# A nanobody against an archaeal PhoU domain-containing protein

The target was a PhoU domain-containing protein from Archaea.

Target sequence: MAEDGDHRGVDAPGCPPGRRLRESGLRSPRECLGYRLITKSMERMADHAVNIARNSLALTLTSMDEEVLGELRMLSEAALDVFESSVESLFDDDYSAADGALQRAEELRGLEAGAIQKIIKYSPQGDVAALRLIIESIMRTAEYGADIAEIVMNMTIGGEIREE

Starting nanobody, numbered sequentially along the chain: QVQLVESGGGLVQAGGSLRLSCAASGFVSNYASMRWYRQAPGKEREWVAAILTITGKTYYADSVKGRFTISRDNAKNTVYLQMNSLKPEDTAVYYCNVEAQDDDGEVDDYWGQGTQVTVSA

A model of the two together, with the target as the first chain:
Amino acid sequence: MAEDGDHRGVDAPGCPPGRRLRESGLRSPRECLGYRLITKSMERMADHAVNIARNSLALTLTSMDEEVLGELRMLSEAALDVFESSVESLFDDDYSAADGALQRAEELRGLEAGAIQKIIKYSPQGDVAALRLIIESIMRTAEYGADIAEIVMNMTIGGEIREE
Amino acid sequence: QVQLVESGGGLVQAGGSLRLSCAASGFVSNYASMRWYRQAPGKEREWVAAILTITGKTYYADSVKGRFTISRDNAKNTVYLQMNSLKPEDTAVYYCNVEAQDDDGEVDDYWGQGTQVTVSA
Repeated sequence: MAEDGDHRGVDAPGCPPGRRLRESGLRSPRECLGYRLITKSMERMADHAVNIARNSLALTLTSMDEEVLGELRMLSEAALDVFESSVESLFDDDYSAADGALQRAEELRGLEAGAIQKIIKYSPQGDVAALRLIIESIMRTAEYGADIAEIVMNMTIGGEIREE
Repeated sequence: QVQLVESGGGLVQAGGSLRLSCAASGFVSNYASMRWYRQAPGKEREWVAAILTITGKTYYADSVKGRFTISRDNAKNTVYLQMNSLKPEDTAVYYCNVEAQDDDGEVDDYWGQGTQVTVSA
């Protein structure tokens, strides 16, 4: 017998209400699994924000080289854009928006090598390791957004397959 | 061989507008972004804006956000920087940049010769 919080299916505690529930009257087990995975991705993203702050404290610079600063700003904004677009696609049940966010995540991944080269070129050797970890945390944020977008796409495709 | 040629710079009064162009010639099949940088006299070169190649998403430095707009014309292989509400601190040589990534993850930089923008008070 199912207990509160114990051995429940995909409708376990922490499953947020969704637009699909309001529109269809009931939430499918696969949608509840998707929301649990999205919640975990948000927790991982918050952990990486803490990692960025900790690695920033390890830097020896009183000011950062403008080439490195500009790169980190651009990557951070792009990663945030991917994450926010992915979350929005979940609320809108929008496969096309999720696919767009996933494409931007892949494009952003292509920028990582150039960012690392700039850090090596423009940063003191003592700061390179911390700056690489900061870039990794930024890129992980985008990857968690991509995970959310992929979940949204899978929920949409799974529903279509079942209905057909 | 990739070549980048900037144009559209000049002298303008504060509050005015300019549109810079960067025409790319030669073939670059795997660049991830096209970017604008600027270098004011006595200062280090700084990033201004970027546009991603596949999705067309745009990003800006805080100092120009809301005033500058980067765009591209894929048919002409040209990137533009529309600069509005110009300030004297925008005075700089503006450079177009492309970073191309090969299959091994190596990144090659291509830079234009730059175009001067001067904003008078």

All structures and outcomes here were computed, and none was confirmed by experiment.

## CDR2 and neighboring CDR1

The first variant, A50L/Y59K, decreased predicted affinity relative to the starting design, which served as the parent. In the binder's CDR2, Ala50 had only grazed target Met74, while Tyr59 had rested against target Met74, Glu77 and Ala78. The variant could not be placed reliably on the target. Leucine may have crowded a tight space, or lysine may have been a poor substitute for the ring, but the pair could not be separated.

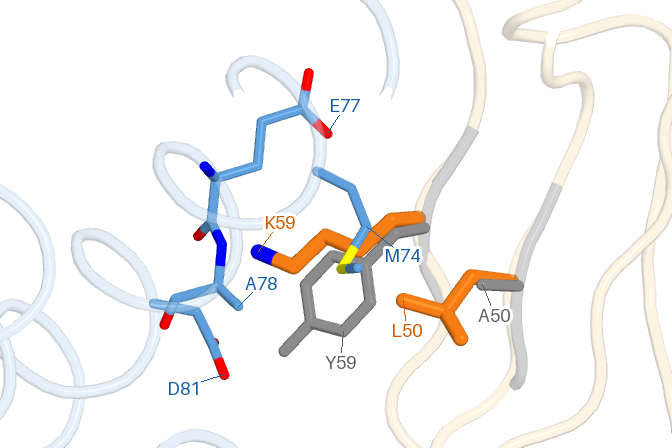
A50L/Y59K laid onto the parent's pose near target Met74, Glu77, Ala78 and Asp81, with old side chains gray, new ones orange and target residues blue. The close-ups each come from a single predicted structure, whose polar contacts are dashed; the discussion ignores those that don't recur across predictions.

With T53S, predicted affinity was essentially unchanged, and the parent was kept. This CDR2 residue hydrogen-bonded to target Glu107 through its backbone, which serine did just as threonine had. A few contacts elsewhere rearranged, but threonine's methyl group appeared dispensable.

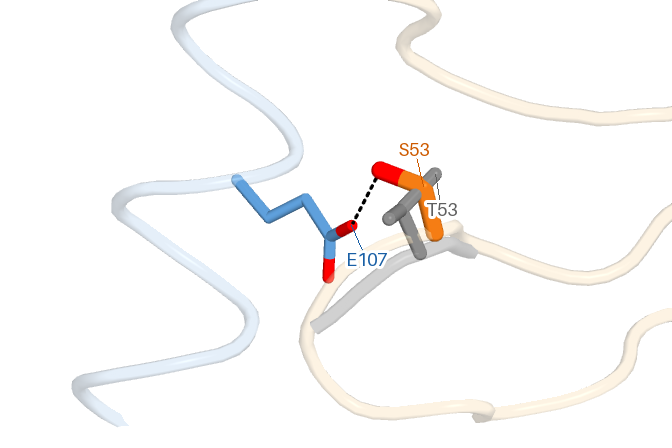
T53S beside target Glu107.

Predicted affinity decreased with T55V. Thr55, also in CDR2, had packed against target Gln103 and Arg104 and hydrogen-bonded to Glu107 through both backbone and side chain. Valine has nearly the same shape but lacks the hydroxyl, and the variant had no dependable pose. The hydroxyl's bond to the carboxylate therefore probably mattered.

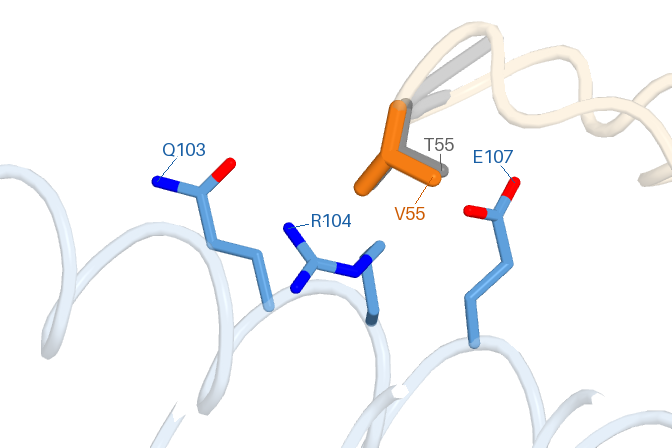
T55V overlaid on the parent's pose, with target Gln103, Arg104 and Glu107.

S33D, in CDR1, lowered predicted affinity. Ser33 had lightly brushed target Leu111, and the aspartate variant's position on the target was uncertain. A carboxylate beside that leucine, and near target Glu107, would plausibly be costly to bury.

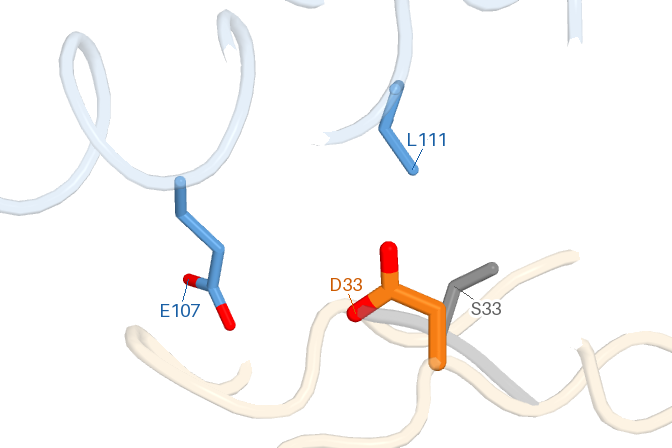
S33D overlaid on the parent's pose, with target Glu107 and Leu111.

Y59W/Q101K brought a decrease in predicted affinity, so the starting design remained the parent. The binder's Tyr59 gave way to a larger ring over target Met74, Glu77 and Ala78, while Gln101 in CDR3 had made no consistent contact. Tryptophan may have fitted poorly, but without a trustworthy pose the lysine could not be excluded as the cause.

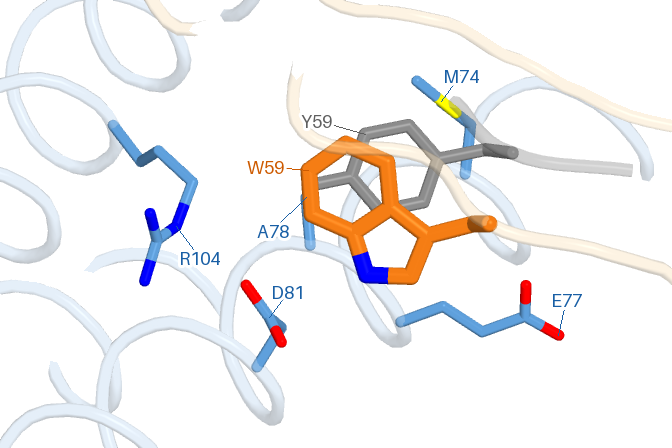
Y59W with target Met74, Glu77, Ala78, Asp81 and Arg104.

## CDR3 and the edges of the interface

V107P increased predicted affinity and became the new parent. The binder's Val107, in CDR3, had packed on target Gly114 and made a backbone hydrogen bond to Gln117. Proline lost that bond but lay against both Ala113 and Gly114, whose small size leaves room for a compact ring on the helix surface.

Elsewhere, binder Asp109 gained a salt bridge to target Lys118, and both it and binder Trp111 hydrogen-bonded to target Tyr122, although binder Tyr37 lost its bond to Lys118. Proline restricts the backbone, so it may have held the loop in a shape that suited this helix.

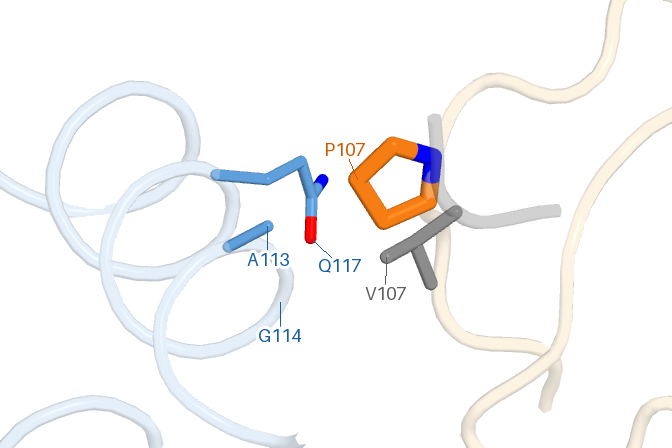
V107P against target Ala113, Gly114 and Gln117.

Y59N/D109L left predicted affinity about level and was not carried forward. The binding pose shifted, with the binder's Asn59 hydrogen-bonding to the backbone of target Gly70 and packing on Gly70 and Arg73. In CDR3, Leu109 made no lasting contact, giving up aspartate's salt bridges to target Lys118 and Lys121 and its bond to Tyr122. New contacts from framework Tyr37 and Trp47 to target Glu67 may have helped offset those losses.

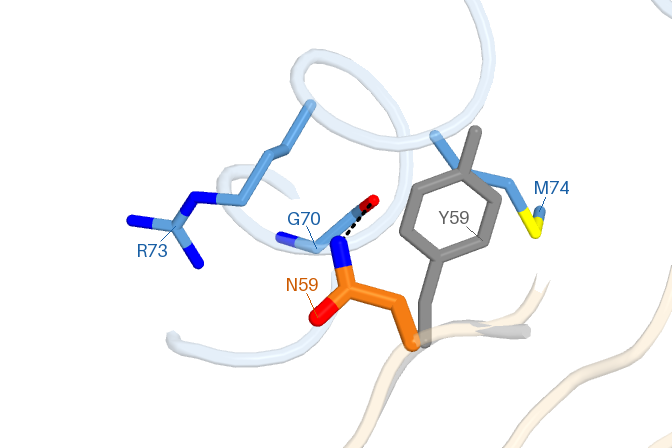
Y59N with target Gly70, Arg73 and Met74, the parent laid onto the new pose.

## CDR2 around target Glu107

L52A caused a large decrease in predicted affinity. The binder's Leu52 had packed against target Glu107, and with alanine no convincing pose emerged. Glutamate has a short hydrocarbon stretch that a leucine can cover, and trimming the leucine probably left a gap beside the loop's hydrogen bonds.

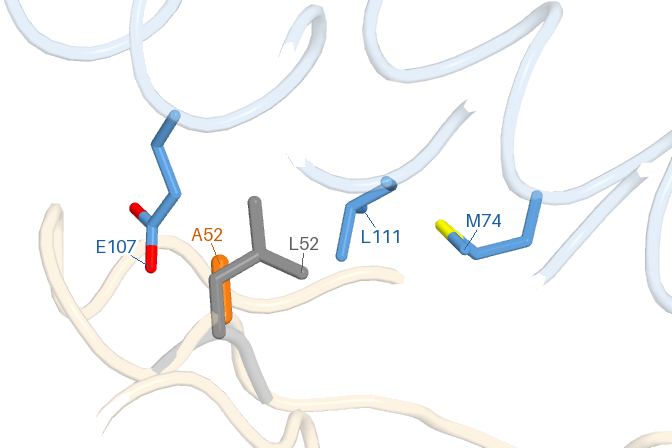
L52A overlaid on the parent's pose, with target Met74, Glu107 and Leu111.

Predicted affinity fell sharply with Y59H/P107R. The mutations replaced the binder's tyrosine over target Met74, Glu77 and Ala78 and its proline over Ala113 and Gly114, and the complex could not be modelled with confidence. Arginine lacks proline's compactness and rigidity, though histidine may also have contributed.

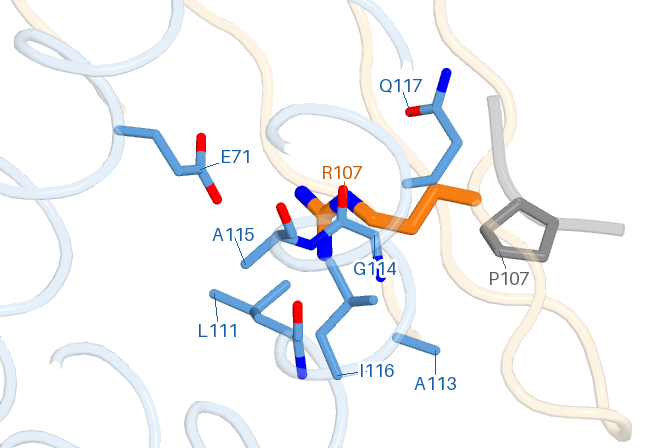
P107R overlaid on the parent's pose, with nearby target residues including Ala113, Gly114 and Gln117.

For A50E/L52T, the decrease in predicted affinity was large, and the pose was unresolved. Glutamate brought a charge to the binder position next to hydrophobic target Met74, while threonine shortened the side chain that had covered Glu107. Either could have been harmful, and the result was consistent with L52A.

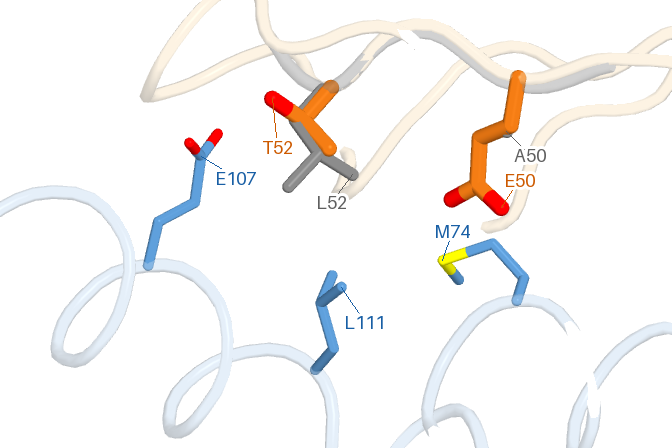
A50E/L52T overlaid on the parent's pose, with target Met74, Glu107 and Leu111.

I54L/T55H decreased predicted affinity. In CDR2, Leu54 kept isoleucine's packing and backbone hydrogen bond with target Glu107. His55 still touched target Arg104 and hydrogen-bonded to Glu107, but lost threonine's backbone bond and its packing on Gln103 and Glu107. Across the interface, the bonds to target Tyr122 also disappeared. Histidine was the likelier cause, although this variant did not isolate it.

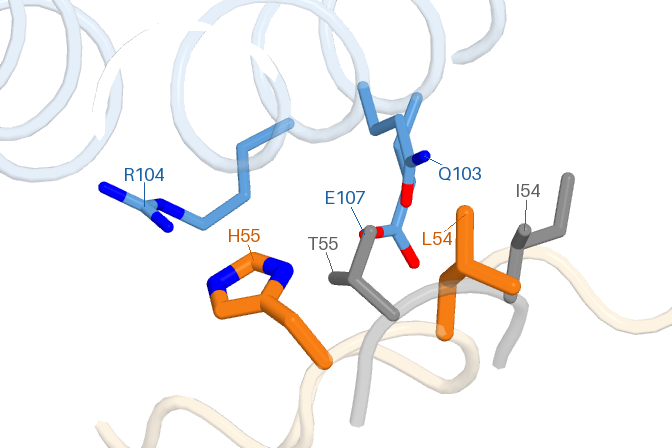
I54L/T55H with target Gln103, Arg104 and Glu107.

T55Y sent predicted affinity steeply down, leaving V107P as the parent. No reliable pose was found. Tyrosine has a hydroxyl, but carries it at the far end of a bulky ring. Together with the valine and histidine variants, this suggested that binder position 55 needed both small size and a hydroxyl close to the backbone to engage target Glu107.

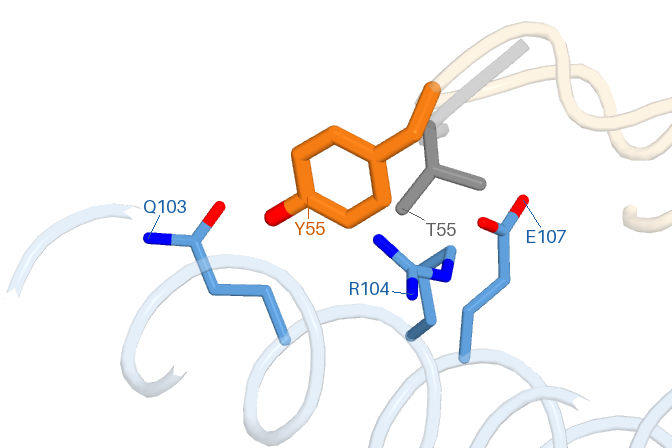
T55Y with target Gln103, Arg104 and Glu107.

## Charged positions in CDR3 and CDR2

With E99L, predicted affinity decreased. Glu99 in CDR3 had formed a salt bridge with target Lys118 while lying close to the like-charged Glu71. Leucine removed both interactions and packed on target Gly114, and the binder's Pro107 lost contact with Ala113. The new packing and the relief of repulsion apparently did not repay those losses.

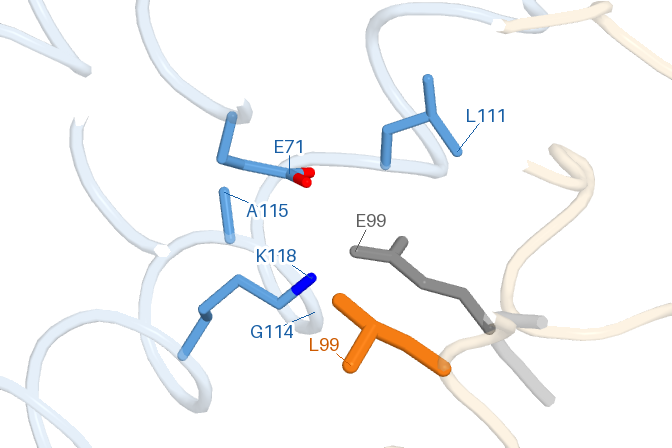
E99L among target Glu71, Leu111, Gly114, Ala115 and Lys118.

I54K/G56K raised predicted affinity, and this CDR2 variant became the parent. Lys54 preserved the backbone hydrogen bond and packing with target Glu107, while Lys56, like the glycine before it, had no persistent contact. Binder Asp109 even lost its salt bridge to target Lys118 and its bond to Tyr122, so the contacts did not explain the gain. Added positive charge near target Glu106 and Glu107 may have helped, but neither lysine could be credited alone.

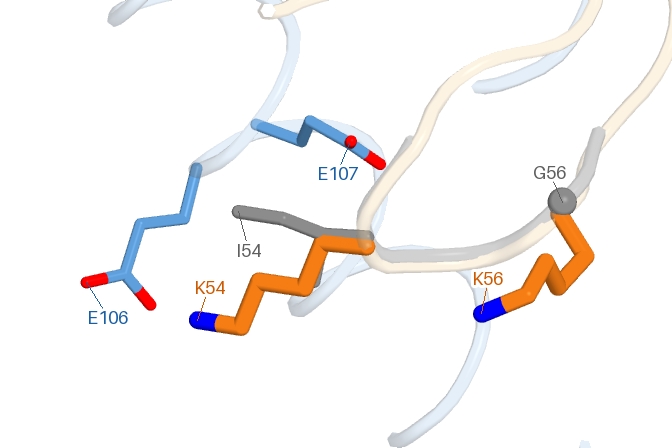
I54K/G56K near target Glu106 and Glu107.

A large drop in predicted affinity followed L52K/P107I, whose placement on the target was uncertain. The binder lost both the leucine against target Glu107 and the proline against Ala113 and Gly114. Lysine might seem a natural partner for glutamate, but it may have lacked the shape for close packing here. Isoleucine would also have loosened CDR3, so the blame could not be assigned.

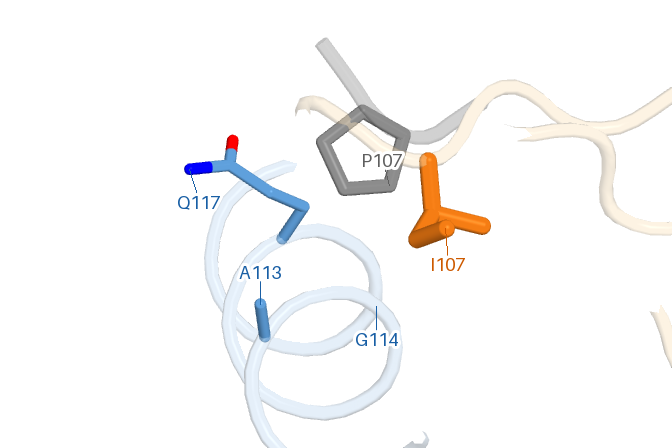
P107I overlaid on the parent's pose, with target Ala113, Gly114 and Gln117.

D109Y decreased predicted affinity. In this parent, the binder's Asp109 packed on target Lys118 and formed a salt bridge with Lys121. Tyrosine kept the packing and hydrogen-bonded to the backbone of target Gly114, but lost the salt bridge. Charge probably helped beside these lysines, although the earlier Y59N/D109L variant had managed without it in a shifted pose.

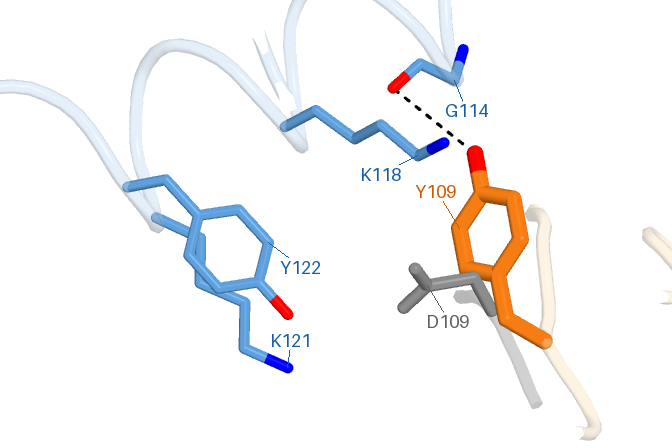
D109Y with target Gly114, Lys118, Lys121 and Tyr122.

Predicted affinity increased with K57A, which was carried forward. Lys57 in CDR2 had formed a salt bridge with target Asp81 while packing against Arg104. Alanine gave up the bridge but kept the packing, and framework Tyr37 gained contact with target Gly70. An exposed salt bridge can be worth little, and removing a positive charge beside an arginine may have mattered more.

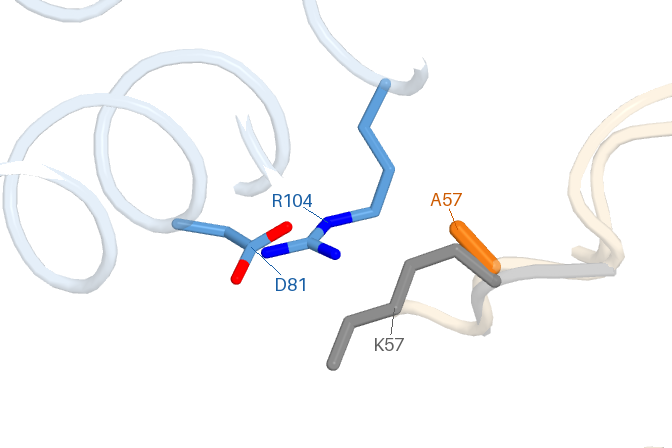
K57A with target Asp81 and Arg104.

## The interface as a whole

The best design combined I54K/G56K/K57A/V107P. Its predicted affinity was far higher than that of the starting nanobody, and its interface was modelled with confidence.

Final sequence: QVQLVESGGGLVQAGGSLRLSCAASGFVSNYASMRWYRQAPGKEREWVAAILTKTKATYYADSVKGRFTISRDNAKNTVYLQMNSLKPEDTAVYYCNVEAQDDDGEPDDYWGQGTQVTVSA

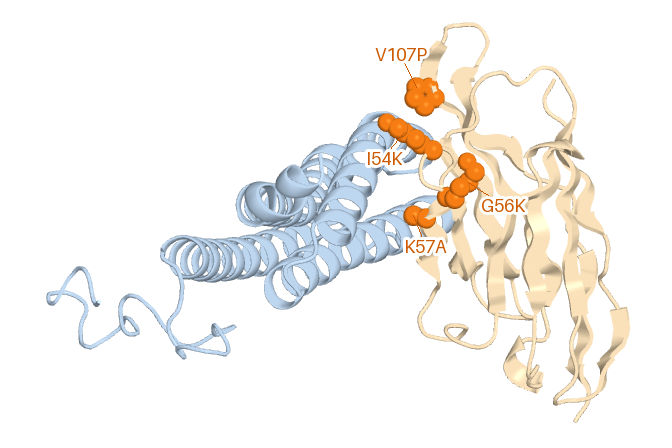
The final complex, with the target pale blue, the binder pale orange and the side chains that differ from the start as orange spheres.

The predictions favored a CDR2 fitted closely around target Glu107, with leucine at binder position 52, backbone hydrogen bonds from positions 53 to 55, and threonine's hydroxyl at 55. Position 53 accepted serine, lysines at 54 and 56 were favored as a pair, and alanine suited 57 beside target Arg104. In CDR3, they favored proline at 107 over target Ala113 and Gly114, and acidic residues at 99 and 109 near target Lys118 and Lys121.

Binder Trp47, Ala50 and Tyr59 covered the target helix from Gly70 to Asp81, though none was tested alone. Binder Arg35, Arg45, Lys65 and Asp108, never mutated, supplied salt bridges to target Glu71, Glu67, Glu77 and Lys121, respectively.

The predictions argued against shrinking binder Leu52, replacing Thr55 with a nonpolar or bulky residue, and placing aspartate at 33. On weaker evidence from paired mutations, they also discouraged enlarging Ala50 or exchanging Pro107 for a longer side chain.